A nanobody against the Bacteroidales UPF0102 protein PvtlMGM1_1493

A histidine at the end of a helix marked this site on the target, the UPF0102 protein PvtlMGM1_1493 from Bacteroidales. A loop ran on from it, and nearby strands carried a mix of hydrophobic and charged side chains. The binder was a nanobody (VHH), numbered here sequentially along its chain, as is the target. All structures and outcomes came from predicting and scoring the interface by computer, and none was confirmed by experiment.

Target sequence: MAEHNDFGQWGERVAADFLEQKGYGIMRRNWRFGHRDIDIIAVDRDTLVIAEVKTRAGNTLTEPETAVDSRKMRSLAMAANAFVKKHGIDAPIRFDIIAVTGASGGEYSINHIKDAFTPLPY

Starting nanobody: EVQLVESGGGLVQPGGSLRLSCAASGFTFRIYIMYWVRQAPGKGLEWVSEINANGSSTKYPQSVRGRFTISRDNAKNTLYLQMNSLRPEDTAVYYCAKGLGEPSGELTEDYFDVRGQGTLVTVSS

Folding the sequences together gives this model.
Amino acid sequence: MAEHNDFGQWGERVAADFLEQKGYGIMRRNWRFGHRDIDIIAVDRDTLVIAEVKTRAGNTLTEPETAVDSRKMRSLAMAANAFVKKHGIDAPIRFDIIAVTGASGGEYSINHIKDAFTPLPY
Amino acid sequence: EVQLVESGGGLVQPGGSLRLSCAASGFTFRIYIMYWVRQAPGKGLEWVSEINANGSSTKYPQSVRGRFTISRDNAKNTLYLQMNSLRPEDTAVYYCAKGLGEPSGELTEDYFDVRGQGTLVTVSS
């Protein structure tokens, strides 16, 4: 449990650093709305970016790194809408996935999938 | 490059008022949550106000509530702090800041992205 939690936290730090190196502004990390979590809320120029971080060991491949089920998509969309309403933000919202594969203190790779999904309101 | 430039500080008697300004550039100011923080001599940073992106919501700690008012002008990329009923304990260097991401929590001293030199407010006697 502690080792698993540290691995996820490492992945989120790596993802946030990566976005900052790309020129994104990090606005919030681990934002909670009820039982919903957003891993990273960032700004890419005029766009609010909701980034889901997927962290995995390089030898453990059970699902595509782009996989986000429909319940998670809806949860992120609801949390993002709550965030923008709470903070009075008027900006387009983009949902990204950042897949971090590897290990803390070792080799790792990052796959940043911009605009990975569009929550369907209709 | 992110720049935040504070001004408007000075020497004031207890009970007096000052209005601080912060000129922002190098980022899309209108979509960020903005803060005023202060650092008294020999102390760490203390959060003193928060304003949401469009200015519709503001927050203050108990130490300044009712005396300080944060506001913003998104067309001018400028943040303001109106300070009334100033007290000697309000003496500090005041900084504007945008928030830094934190993985796990509430606002802390390390949360604030302080970029400017600040503006000194001295409340004498």

The starting design, the first baseline, met the target through CDR1 and CDR2. In CDR1, T28 hydrogen-bonded to target D46 and the R45 backbone, and R30 to the backbone of target D90. Binder I31 rested on target V43, D46 and I89, and binder Y32 on target M27 and V43. Binder I33 and N52 lay against the histidine, target H87. In CDR2, A53 and N54 made backbone-to-backbone hydrogen bonds with target H87 and G88, respectively.

The first variant combined A53F and N54D in CDR2 with Y111D in CDR3, and it ranked far lower. The model could no longer place the nanobody reliably, so the new contacts were unknown. Binder A53 had sat against target I89 with its backbone bonded to H87, probably leaving little room for a phenyl ring. An aspartate at binder position 54 may also have been repelled by target D90. Binder Y111 had made no consistent contact. No single mutation could be blamed.

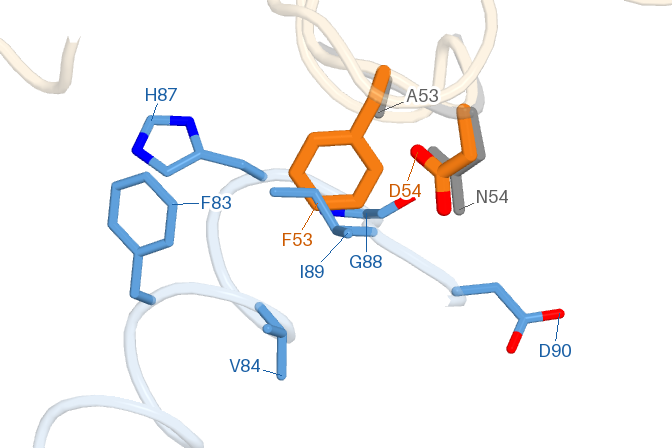
A53F and N54D laid onto the earlier pose near target H87, G88, I89 and D90, with old side chains gray, new ones orange and target residues blue. Each close-up shows one of several predicted models, with close polar atoms joined by dashes; the description keeps to bonds found in a majority of the models.

With Y35L in CDR1 and N52D in CDR2, predicted binding was much weaker. Binder Y35 had only grazed target R28, while binder N52 had leaned on target H87. The variant had no trustworthy pose to inspect. A carboxylate may have been costly to shield from water beside the histidine, or losing the tyrosine may have changed how the binding loops were supported.

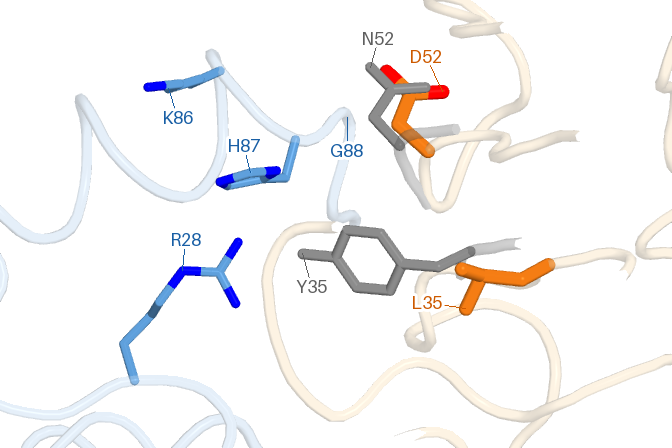
N52D and Y35L, shown with target R28, K86, H87 and G88.

I31F was tried alone in CDR1, and the modelled interface improved. The isoleucine had touched target V43, D46 and I89, whereas the phenylalanine spread over M27, V43, D46, T47, L48 and A91. The broad ring seemed to fill this largely nonpolar patch more completely. The pose shifted as well. Binder R30 gained a salt bridge with target D46, and binder N54 gained hydrogen bonds to target D90 and the G88 backbone, although binder Y32 left target V43. I31F was carried into the baseline.

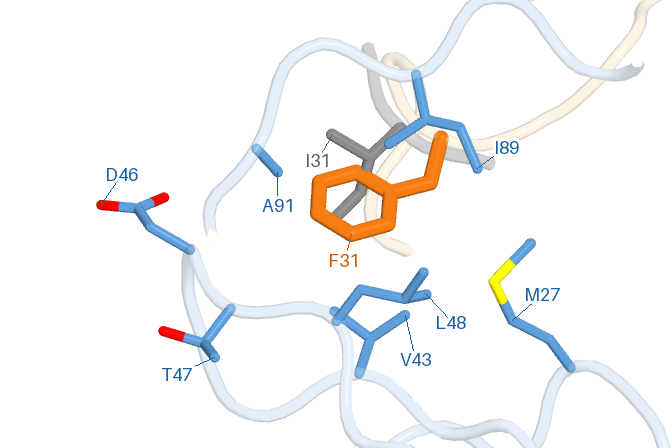
I31F among target M27, V43, D46, T47, L48, I89 and A91.

G105V in CDR3 left the ranking about level. Neither glycine nor valine kept any consistent contact with the target, so the added hydrophobic group apparently had nothing to lie against. The mutation was not kept.

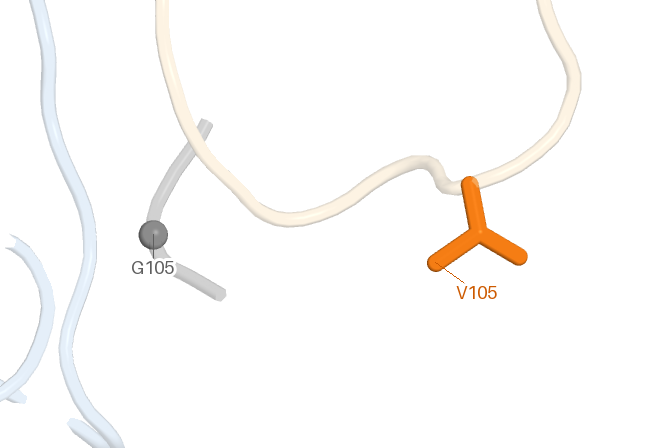
G105V, with the old binder laid onto the new pose and no target residue near enough to draw.

After F31M, predicted binding was essentially unchanged. Methionine retained target V43, D46, T47 and A91, gave up M27 and L48, and picked up I89. Binder R30 added a hydrogen bond to the backbone of target D46. A flexible nonpolar chain appeared able to stand in for the ring in this setting, but it offered no advantage, and the baseline kept F31.

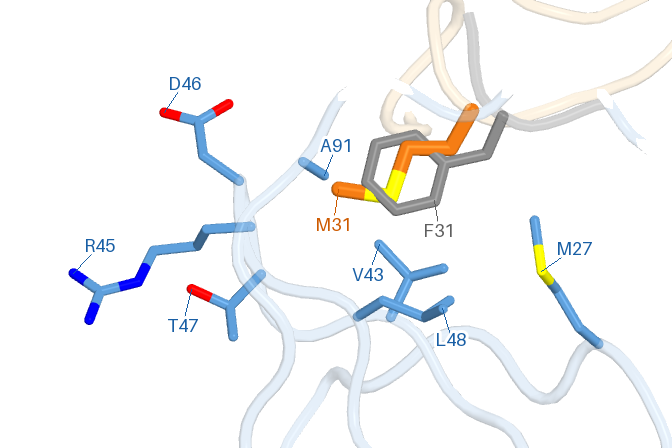
F31M beside target M27, V43, D46, T47, L48 and A91.

The CDR2 pair N52H and A53T made the modelled interface deteriorate sharply, and no dependable pose emerged. In the baseline, binder N52 had just brushed target H87 and G88, and binder A53 had held the backbone of target H87 while touching I89. Both replacements were larger, and threonine branches right next to the backbone. Crowding of this close approach was a plausible cause, though the two effects could not be separated.

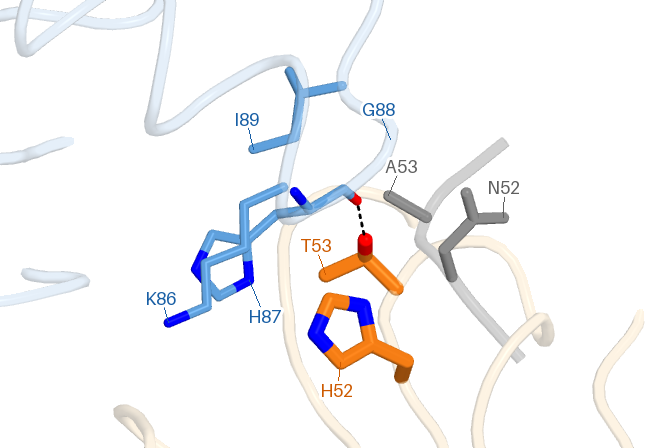
A53T and N52H with target K86, H87, G88 and I89.

A variant carrying N52S and Y111D ranked higher. The contacts at the mutated positions did not explain why: serine brushed target H87 and G88 as asparagine had, and binder position 111 still had no steady partner. The gains appeared elsewhere in CDR3, where E102 formed a salt bridge with target R28 and a hydrogen bond with target H87, and binder P103 settled against that histidine. Either mutation might have helped the loop move in. Both joined I31F in the baseline.

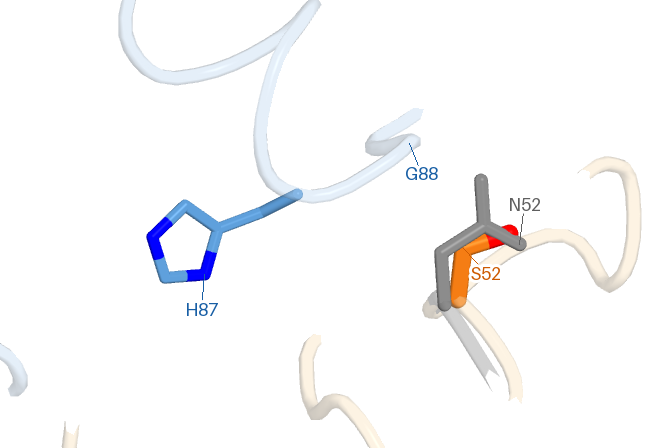
N52S next to target H87 and G88.

F31M was then repeated on this baseline, and the result was expected to be a weaker binder. The phenylalanine had by now covered target V43, D46, T47, L48, I89 and A91, and methionine failed to reach L48 and I89. Binder E102 also lost its hydrogen bond to target H87. New contacts from binder T28 to the target R45 backbone and from binder Y32 to target V43 evidently did not compensate. A swap that had been neutral in one background thus carried a cost in another, and F31 stayed.

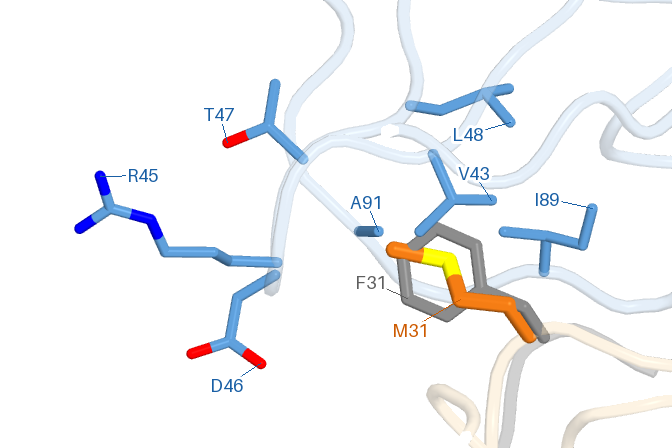
F31M among target V43, D46, T47, L48, I89 and A91.

Together, F31Y, S52N and N54D ranked far lower, leaving the nanobody's placement uncertain. Binder N54 had been hydrogen-bonding to target D90 and the G88 backbone. An aspartate side chain lacks the amide's hydrogen-bond donor and would have set a negative charge beside that of D90. Tyrosine would have brought a hydroxyl into the mostly nonpolar patch around binder F31, and S52N undid part of the previous accepted change. Any of these could have contributed.

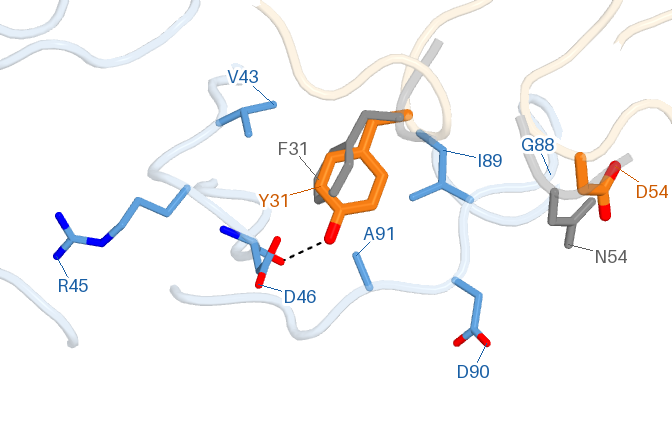
F31Y and N54D with target V43, D46, G88, I89, D90 and A91.

Predicted binding was weaker with S52R and E102R. Binder E102 had formed salt bridges with target R28 and K86 and hydrogen bonds with target W31 and H87. Arginine kept only a glancing contact with K86, as might be expected of a positive charge among basic residues. Binder R52 pressed more closely on target H87 and G88 than serine had, but contacts elsewhere were lost: binder F31 with target D46, binder A53 with target I89, and binder P103 with target H87. The charge reversal was a likely contributor, though it was not tested alone.

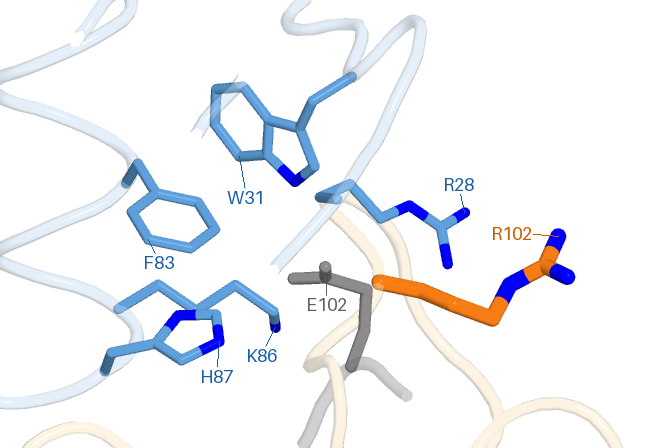
E102R with target R28, W31, F83, K86 and H87.

Pairing S52R with L100Y in CDR3 also gave a lower ranking than the baseline. Binder L100 had hydrogen-bonded through its backbone to target R28, which the tyrosine merely skimmed. The new arginine lay on target H87, while binder E102 lost its bond to that histidine and binder A53 again parted from target I89. The repeated loss suggested that a long side chain at position 52 displaced its neighbours, although both arginine variants carried a second mutation.

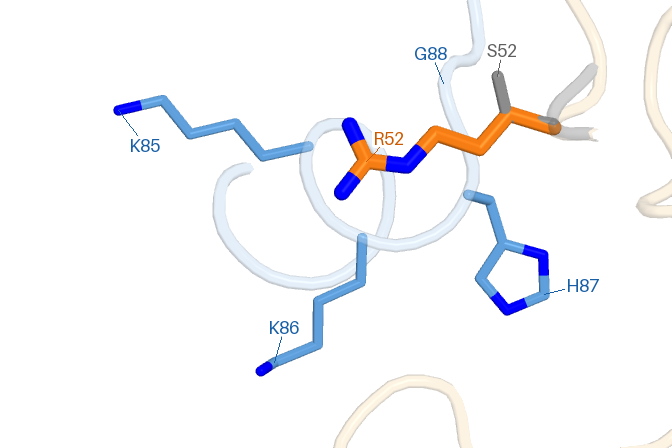
S52R beside target K85, K86, H87 and G88.

The next variant combined T28K and I33T in CDR1 with G99A in CDR3, and it was expected to be a stronger binder. Where binder T28 had touched target V43, the longer lysine reached R45 as well. Binder T33 replaced the isoleucine's nonpolar contact on target H87 with a hydrogen bond, a natural pairing for a hydroxyl and a histidine. Binder position 99 had no regular contact before or after. Binder P103 traded its contact with target H87 for a backbone hydrogen bond to target K86. The credit could not be divided, and all three mutations entered the baseline.

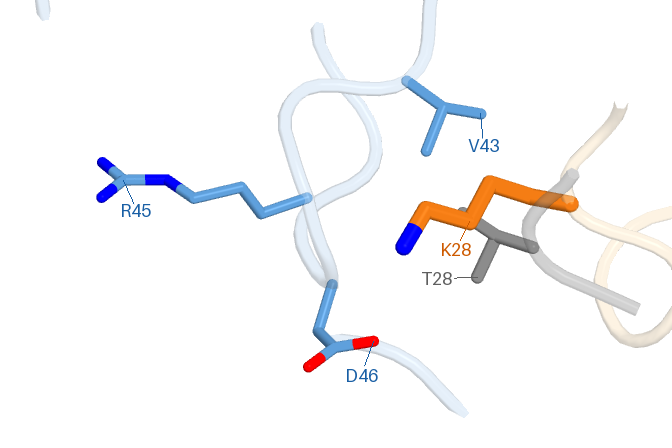
T28K with target V43, R45 and D46.

With K28L and N54G, the modelled interface deteriorated severely, and the prediction settled on no reliable arrangement. Binder K28 had lain along target V43 and R45. Glycine at position 54 removed the amide that had bonded to target D90 and the G88 backbone, and it may have loosened the CDR2 turn too. That seemed the likelier cause, but an effect of the leucine was not excluded.

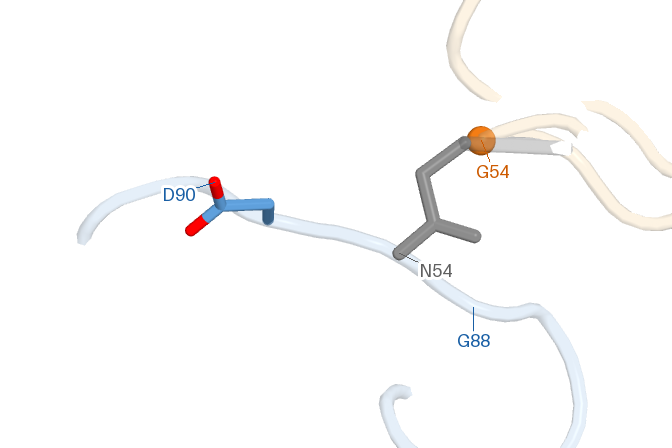
N54G next to target G88 and D90.

K28L and N54G were tried again with A53S added, and this variant also ranked far below the baseline. It gave no credible pose from which to read contacts. Serine put a polar group where binder A53 had met the hydrophobic target I89. It did not rescue the other two mutations, and any harm of its own was masked by them.

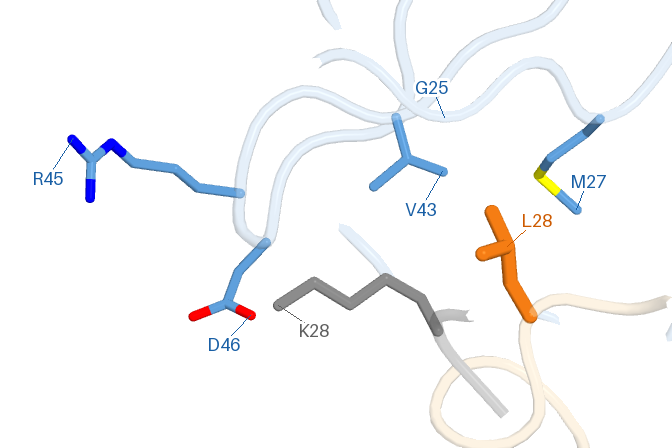
K28L with target G25, M27, V43, R45 and D46.

The tyrosine substitutions K28Y, A53Y and E102Y made predicted binding far weaker, with the complex too uncertain to interpret. Binder K28 had been touching target V43 and R45, and binder A53 had been tucked against target H87 and I89, where a ring probably could not fit. Replacing binder E102 removed the charge that had paired with target R28 and K86. The share of each mutation was unknown, and none was kept.

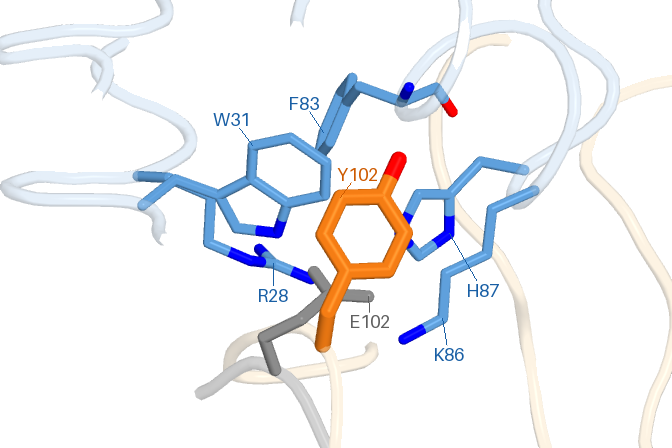
E102Y laid onto the earlier pose, with target R28, W31, F83, K86 and H87.

The best design overall carried T28K, I31F, I33T, N52S, G99A and Y111D. It ranked far higher than the starting nanobody, and its interface was predicted with confidence.

Final nanobody: EVQLVESGGGLVQPGGSLRLSCAASGFKFRFYTMYWVRQAPGKGLEWVSEISANGSSTKYPQSVRGRFTISRDNAKNTLYLQMNSLRPEDTAVYYCAKALGEPSGELTEDDFDVRGQGTLVTVSS

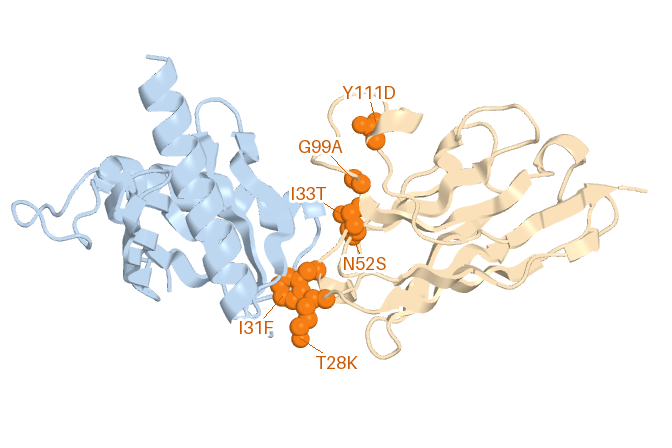
The whole final complex, with the target pale blue, the binder pale orange and side chains that differ from the start as orange spheres.

Taken together, the predictions favored a binder that held the target's nonpolar patch, its H87 to D90 stretch and its basic residues at once. The patch around target M27, V43, L48, I89 and A91 called for a large hydrophobic side chain at binder position 31. Phenylalanine there was the only improvement isolated by a single mutation, and methionine matched it in just one of two backgrounds. Beside it, binder R30 supplied a positive charge for target D46. Along target H87 to D90, the favored CDR2 had a small serine at 52, alanine at 53 and an asparagine at 54 that could donate hydrogen bonds. Target R28 and K86 were best met by a glutamate at binder position 102, which also bonded to target W31 and H87. A threonine at binder position 33 and a lysine at 28 were favored as part of a group.

The predictions disfavored variants with bulk at binder positions 52 or 53, aspartate at 52 or 54, glycine at 54, or arginine or tyrosine in place of E102. Each of those changes came with other mutations, so these cautions rested on the pattern of outcomes and on chemistry rather than on isolated tests.